User: The target is a methyltransferase from Paraburkholderia: MKDGQIDANLRALYRALRPGGILGVEEHRARPGTALQQMIDTGYVTKDYVIEHAKAAGFTLSGRSEINADTRDTKDYPHGVWSLPSTYTGGDVDRARYAAIGESDRMTLKFVKAQ

The starting binder is a nanobody, numbered sequentially along its chain: QVQLQESGGGLVQAGGSLRLSCTASGRTSNINAMGWFRQAPGKDREFVAAIFGGLIVFDNAGSVKGRFTISRDNAKNTVYLQMNSLKPEDTAVYYCAAFVSPDDDSDDVEIYWGQGTQVTVSS

Backbone model:
Amino acid sequence: MKDGQIDANLRALYRALRPGGILGVEEHRARPGTALQQMIDTGYVTKDYVIEHAKAAGFTLSGRSEINADTRDTKDYPHGVWSLPSTYTGGDVDRARYAAIGESDRMTLKFVKAQ
Amino acid sequence: QVQLQESGGGLVQAGGSLRLSCTASGRTSNINAMGWFRQAPGKDREFVAAIFGGLIVFDNAGSVKGRFTISRDNAKNTVYLQMNSLKPEDTAVYYCAAFVSPDDDSDDVEIYWGQGTQVTVSS
Repeated sequence: MKDGQIDANLRALYRALRPGGILGVEEHRARPGTALQQMIDTGYVTKDYVIEHAKAAGFTLSGRSEINADTRDTKDYPHGVWSLPSTYTGGDVDRARYAAIGESDRMTLKFVKAQ
Repeated sequence: QVQLQESGGGLVQAGGSLRLSCTASGRTSNINAMGWFRQAPGKDREFVAAIFGGLIVFDNAGSVKGRFTISRDNAKNTVYLQMNSLKPEDTAVYYCAAFVSPDDDSDDVEIYWGQGTQVTVSS
């Protein structure tokens, strides 16, 4: 997804969400400081990137959780996050390793649209 | 213009499952994201879930959390909503939503709606 598309999609959703609506977000989490091009190439995005774009669309951050954290996700795969299950973009290459990791390390955020 | 065709609705008993599908056709190259809203009788349309590329976004008010799963098949321009542990309060018309950039200018995204598919959950 291109950078400008996330902003426009979030603005459209903001307009469609009722006042007081609560939005949950799950996303593959990049290490802090990851550059934008690396986020595009790998499919991992920083928590700050998601927060800033949601705030720019009008949402207020109201919570966060580590419930979807996964320390086994090293985020350094040849095919980015798509190396992992269930996508397995690399096919049979290193498949047992990726199966042992499972789902990516993911941020879990909660946003609200003010009344 | 984008055309959206929902399917998979119907009558199901409480505790049951349904899988909704929505296939986009027409000018699909401008679709940035797809998702689902619903409208129960006498209530406003409410957001259920959407996929923005890899980003999964959902209504965290608790009514559907943990019971509904959204997925997408980009090759088929199709989004799915797997609904488990259905409750009578899930009874609504479910609308497919496409987030569309009408021009090359990505600053403006509009939501296009399908005609809806009825889901009725009986006790």

Reply: All structures and binding effects here are computed predictions, not measurements.

User: In the first round, do F52I and F58W together weaken the nanobody's binding?

Reply: No, they are predicted to strengthen it, and this variant becomes the template, the design that further mutations build on. Both sit in CDR2. W58 keeps the phenylalanine's backbone hydrogen bond with target G24 and lays a larger ring against the same strand residues, G24, V25 and E26. The smaller I52 keeps target N9 but gives up L10 and L13. Meanwhile, binder L55 gains target I6, and binder V57 gains target V25. The loop may fit better between helix and strand, though neither mutation can be credited alone.

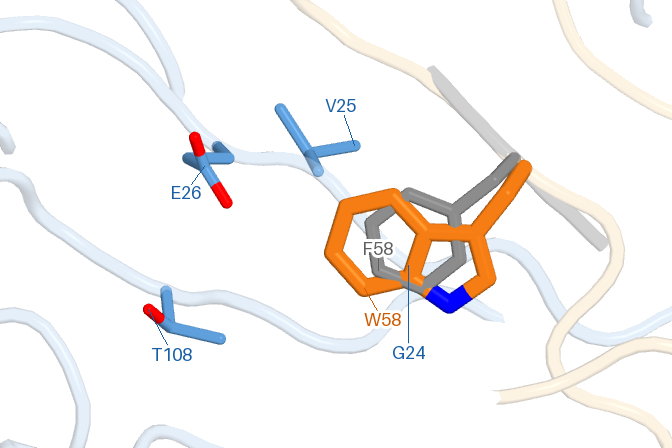
F58W is shown with the old side chain in gray, the new one in orange, and target G24, V25, E26 and T108 in blue. Dashes in these pictures mark polar contacts in a single prediction; a bond that most other predictions lack is treated as absent in the text.

User: Is D108E a neutral change as far as binding goes?

Reply: Yes, it is predicted to be neutral, so the template stays. In CDR3, D108 has no steady partner, whereas the longer glutamate forms salt bridges with target R11 and R15. Binder N60 loses its packing against target G24. The new charge pairs may only repay the cost of shedding water and ordering flexible side chains.

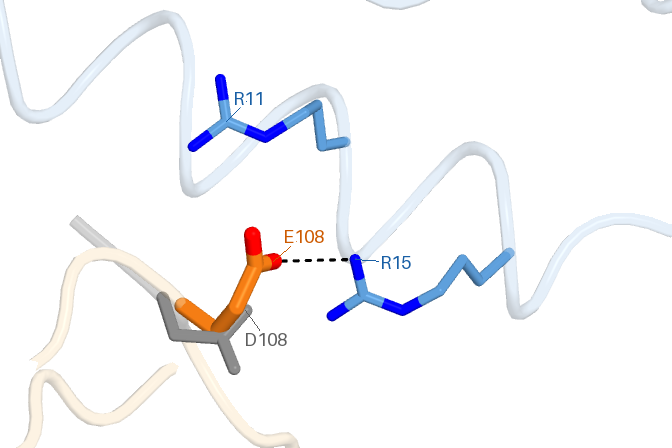
D108E is shown with target R11 and R15.

User: Classify I56D as affinity-enhancing, affinity-reducing or neutral.

Reply: Affinity-reducing, by prediction, and it is not kept. I56 in CDR2 pairs its backbone with target E26. Aspartate loses that bond and lies against target E27, where like charges probably repel. The pose shifts: binder W58 and D59 pick up contacts, but binder L55 comes away from target I6, V25 and E27.

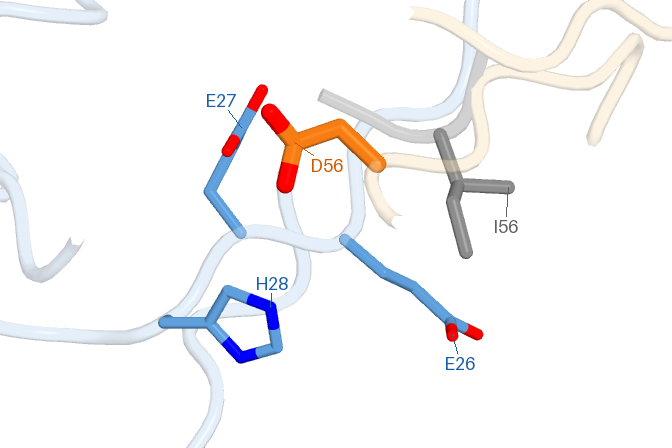
I56D is shown with target E26, E27 and H28.

User: Assess whether G53F with D59E is likely to gain or lose affinity.

Reply: It is expected to lose affinity, so the template stands. Within CDR2, G53 only grazes target M1 and E27, while phenylalanine rests against M1, Q5 and I6. Binder position 59 skims target I22 with either acid, and binder N60 loses its packing against target G24. These contacts do not clearly explain the decline.

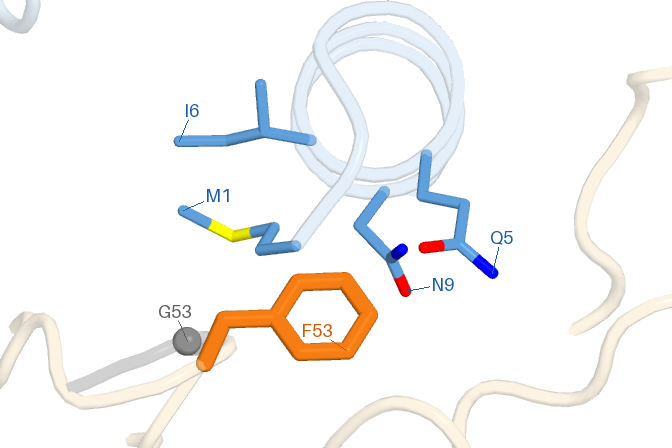
G53F is shown with target M1, Q5, I6 and N9.

User: True or false: compared with the template, A33M changes binding very little.

Reply: False; predicted binding deteriorates sharply, and A33 stays. This CDR1 alanine lightly touches target N9. Methionine makes fuller contact there, but binder L55 loses target I6 and V25, and binder V57 also loses V25. The extra bulk may push CDR2 off its hydrophobic partners.

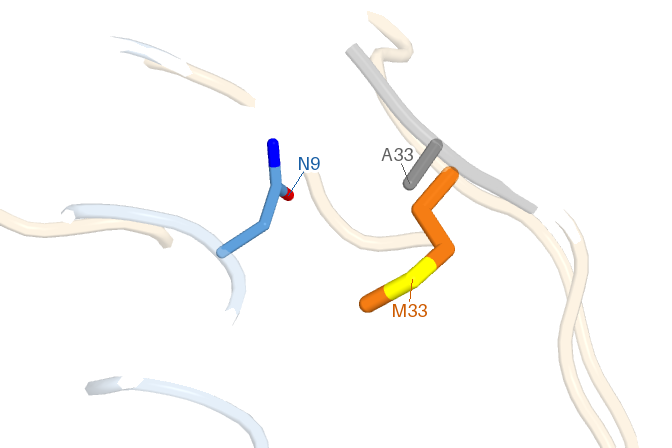
A33M is shown with target N9.

User: Are I52R and G54R likely to make the binder stickier?

Reply: No, it is predicted to be far less sticky, and both are dropped. In CDR2, R52 trades isoleucine's packing against target N9 for glancing contact with Q5 and N9. Where G54 brushes target E26 and E27, R54 reaches H28 and hydrogen-bonds to T87. However, binder V57 and W58 both lose target V25, and W58 loses E26 too. Accommodating two long, charged side chains may loosen the fit along the strand.

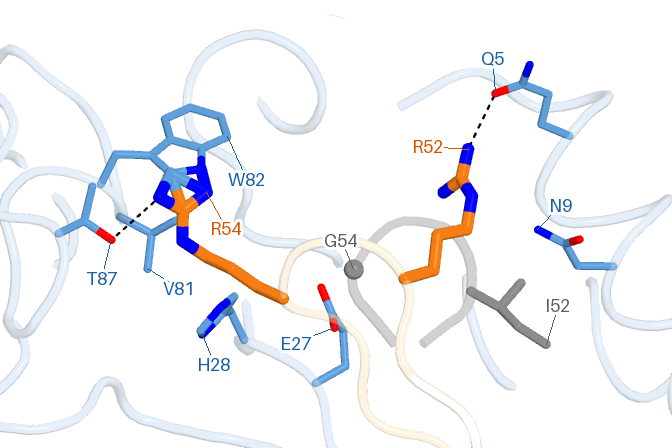
G54R and I52R are shown with target Q5, N9, E27, H28 and T87.

User: Does L55M make this a weaker binder?

Reply: No, a stronger one by prediction, and it becomes the template. Methionine keeps this CDR2 leucine's contacts with target I6, V25 and E27, adds L10, and makes a backbone hydrogen bond to E27. Binder V57 gains target L13, while binder F99 loses target N9. An unbranched, flexible hydrophobic chain plausibly reaches further between the target's helix and strand.

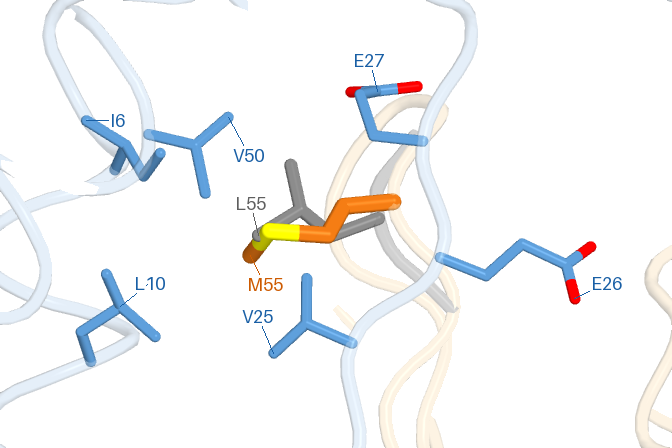
L55M is shown with target I6, L10, V25 and E27.

User: Is I56T neutral for binding?

Reply: Yes, it is modelled as neutral, and the template keeps I56. Threonine preserves the backbone hydrogen bond with target E26. Taken with I56D, this suggests that backbone pairing matters more here than hydrophobicity. Isoleucine and threonine are both uncharged and beta-branched, a shape that suits an extended strand.

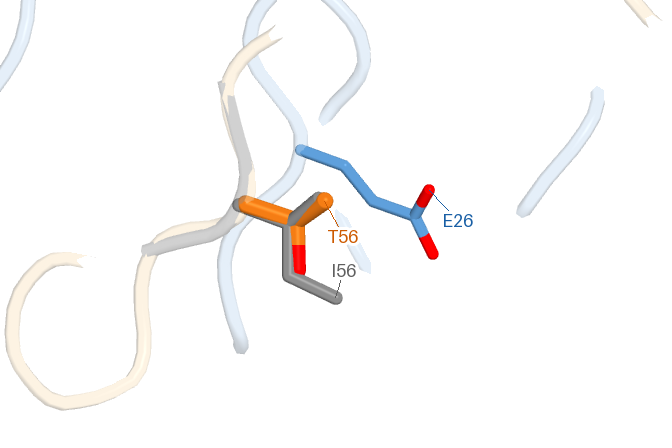
I56T is shown with target E26.

User: How would you classify M55E with S101H: affinity-enhancing, affinity-reducing or neutral?

Reply: Strongly affinity-reducing in the predictions, so neither is kept. E55 abandons methionine's contacts with target I6, L10, V25 and E27, and only skims H28, W82 and T87. In CDR3, H101 loses serine's faint contact with target Q5. The pose shifts, and despite some new contacts elsewhere, binder I56 loses its backbone bond with target E26. A carboxylate probably suits neither the hydrophobic patch nor its acidic edge, though this round does not isolate it.

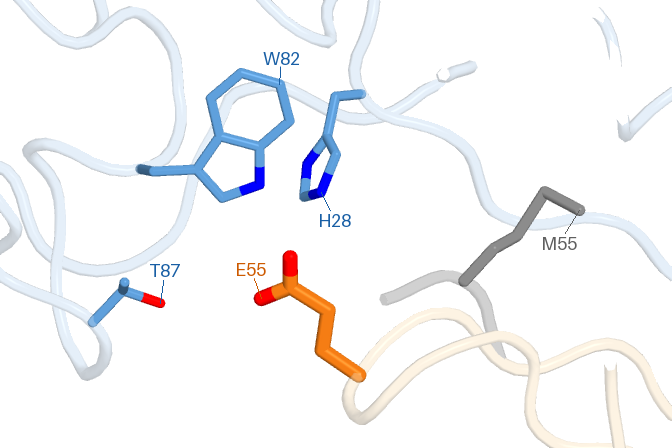
M55E is shown with target H28, W82 and T87, with the old binder laid onto the new pose.

User: Is N32G with D108A likely to gain or lose affinity?

Reply: Likely neither; predicted affinity holds, and the template is unchanged. N32 in CDR1 only brushes target M1, Q5 and N9, and glycine still brushes M1 and N9. A108 loses a marginal contact with target A8. Binder F99 regains target N9 as binder I111 loses its packing against target A12. Neither replaced side chain seems to contribute much.

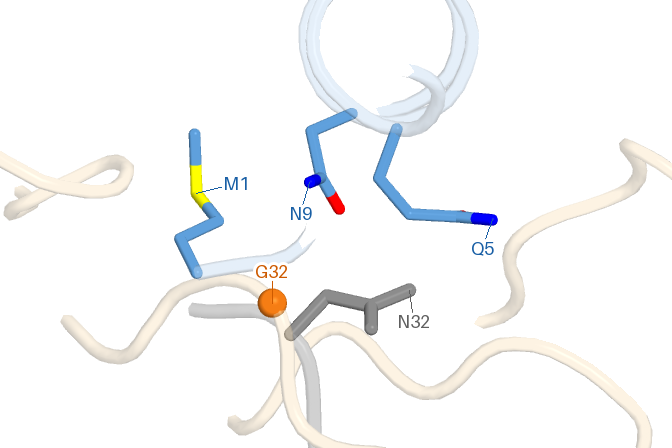
N32G is shown with target M1, Q5 and N9.

User: True or false: N32Y makes very little difference to binding.

Reply: False; computed binding improves, and N32Y joins the template. Where asparagine hardly engages, tyrosine lies against target K2, Q5, I6 and N9 and hydrogen-bonds to the K2 backbone. Binder A33 also settles against target N9, although binder I111 eases off target A12. A broad ring with a polar tip appears well suited to the start of this helix.

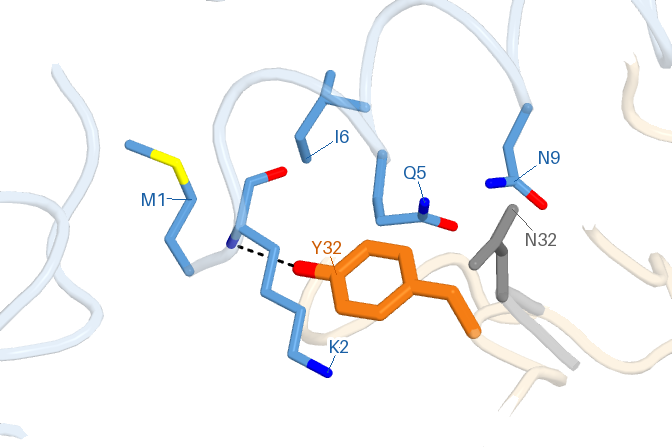
N32Y is shown with target M1, K2, Q5, I6 and N9.

User: Would G54P with I111N make the nanobody stickier?

Reply: No, it is expected to be much less sticky, and the pair is dropped. Binder position 54 remains peripheral, grazing target M1 and E27 instead of E26, E27 and H28. In CDR3, N111 loses isoleucine's light touch on target A12 and A16. Further away, binder Y32 loses its bond and packing with target K2, and binder S101 loses the template's hydrogen bond to target Q5. Proline may distort CDR2, or asparagine may unsettle CDR3.

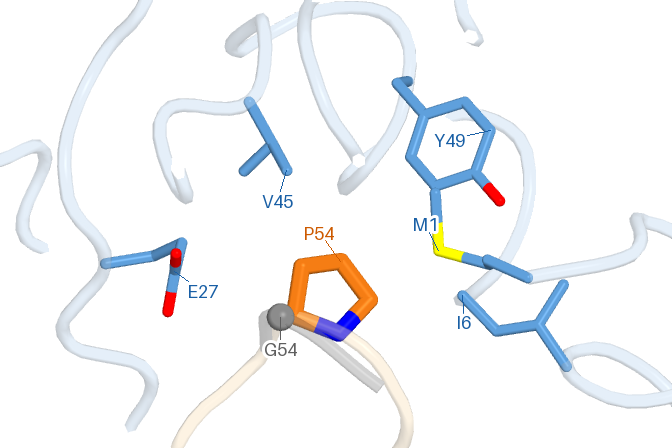
G54P is shown with target M1, I6 and E27, with the old binder laid onto the new pose.

User: Do S106G and V109Y weaken binding?

Reply: Yes, modelled binding is weaker, so the template stays. In CDR3, G106 swaps faint contacts with target Q5 and A8 for a backbone hydrogen bond to R11. V109 sits against target A8, N9 and A12, with a backbone bond to R15; tyrosine covers A8, R11, A12 and R15 and hydrogen-bonds to R15. But binder D107 loses its salt bridge with target R11, and binder Y32 loses target N9, which may outweigh the gains.

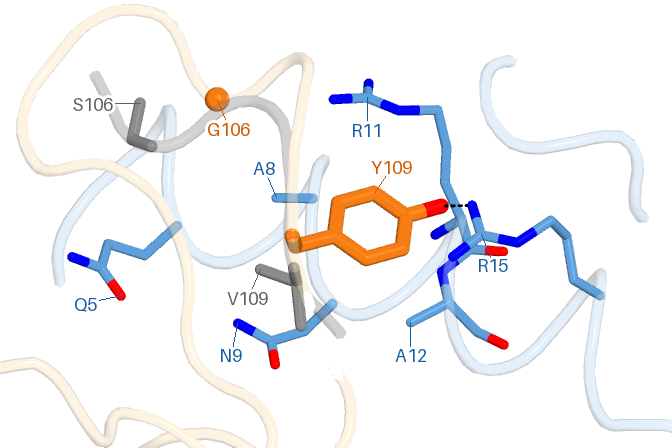
V109Y and S106G are shown with target A8, N9, R11, A12 and R15.

User: Is M55Y a neutral change?

Reply: No, it is predicted to be highly detrimental, and M55 stays. In this template, methionine nestles against target L10, V25 and E27. The tyrosine variant cannot be placed reliably on the target, so its contacts offer no explanation. A rigid ring may not fit where leucine and methionine do.

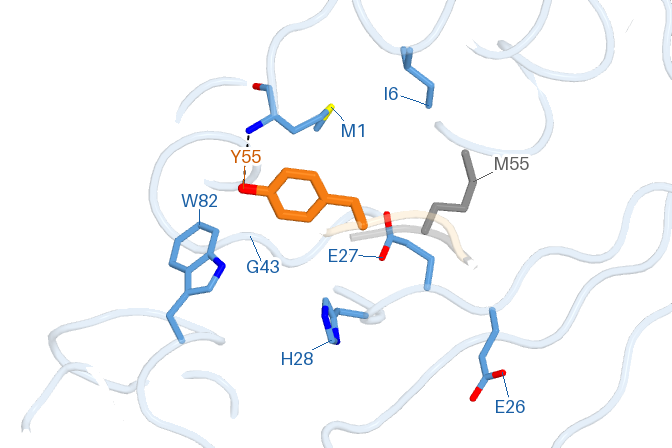
M55Y is shown with target I6, E26, E27, H28 and W82.

User: Classify S101I with I111G as enhancing, reducing or neutral for affinity.

Reply: It greatly reduces predicted affinity and is not kept. I101 replaces serine's hydrogen bond to target Q5 with packing against Q5 and A8, while G111 loses the slight contacts with target A12 and A16. Binder Y32 loses packing against target K2 and N9, as does binder F47 against target L23. The missing bond or a floppier CDR3 could be responsible.

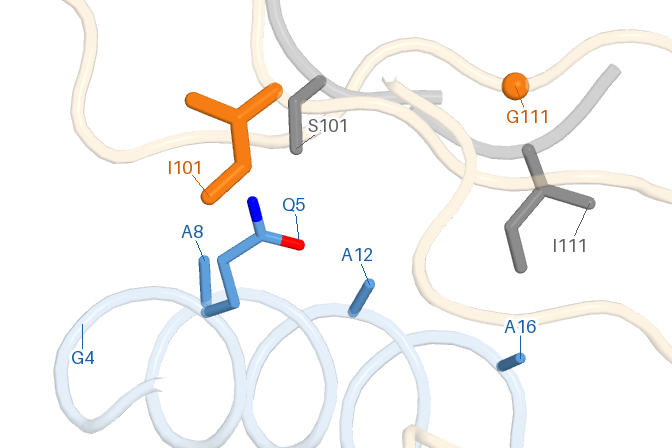
S101I and I111G are shown with target Q5, A8, A12 and A16.

User: Assess whether Y32T with G54Y gains or loses affinity.

Reply: It is expected to lose affinity, leaving the template as it is. T32 touches target Q5 and hydrogen-bonds to N9, but lacks tyrosine's reach to K2 and I6. Y54 exchanges glycine's faint strand contacts for packing against target W82. Binder A33 and V109 lose target N9, and binder S101 loses its bond to target Q5. Removing Y32 plausibly undoes its earlier benefit, though G54Y may contribute.

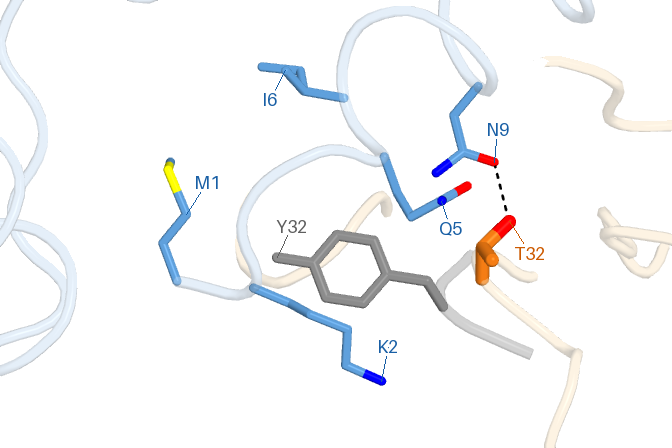
Y32T is shown with target M1, K2, Q5, I6 and N9.

User: Which design is best overall?

Reply: The template carrying N32Y, F52I, L55M and F58W has a confidently modelled interface and is predicted to bind far better than the start: QVQLQESGGGLVQAGGSLRLSCTASGRTSNIYAMGWFRQAPGKDREFVAAIIGGMIVWDNAGSVKGRFTISRDNAKNTVYLQMNSLKPEDTAVYYCAAFVSPDDDSDDVEIYWGQGTQVTVSS

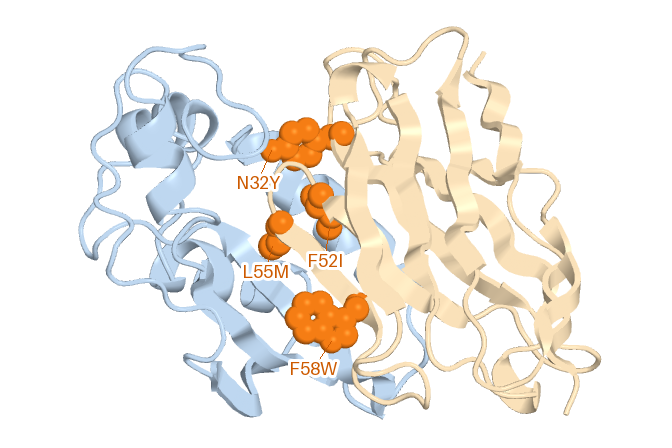
The final complex is shown with the target in pale blue, the binder in pale orange, and the side chains that differ from the start as orange spheres.

User: What does this target want from a binder?

Reply: The predictions favor backbone pairing along the target's strand, with binder positions 56, 58 and 60 bonded to target E26, G24 and I22. Position 56 accepts isoleucine or threonine. They also favor flexible, hydrophobic methionine at 55, tyrosine at 32 against the start of the helix, and I52 with W58 as a pair. Binder F37, F47, V57, F99 and V109 supply further hydrophobic contact along that helix, while binder S101 and D107 give target Q5 and R11 polar partners.

They disfavor aspartate at 56 beside target E27, tyrosine at 55 and methionine's bulk at 33. Glutamate at 55 and replacements of binder G53, G54, S101, V109 or I111 also fare poorly, although that evidence comes only from paired mutations. Extra salt bridges from position 108 bring no predicted gain, and new contacts seem to help little when they cost the existing fit of CDR2 or Y32.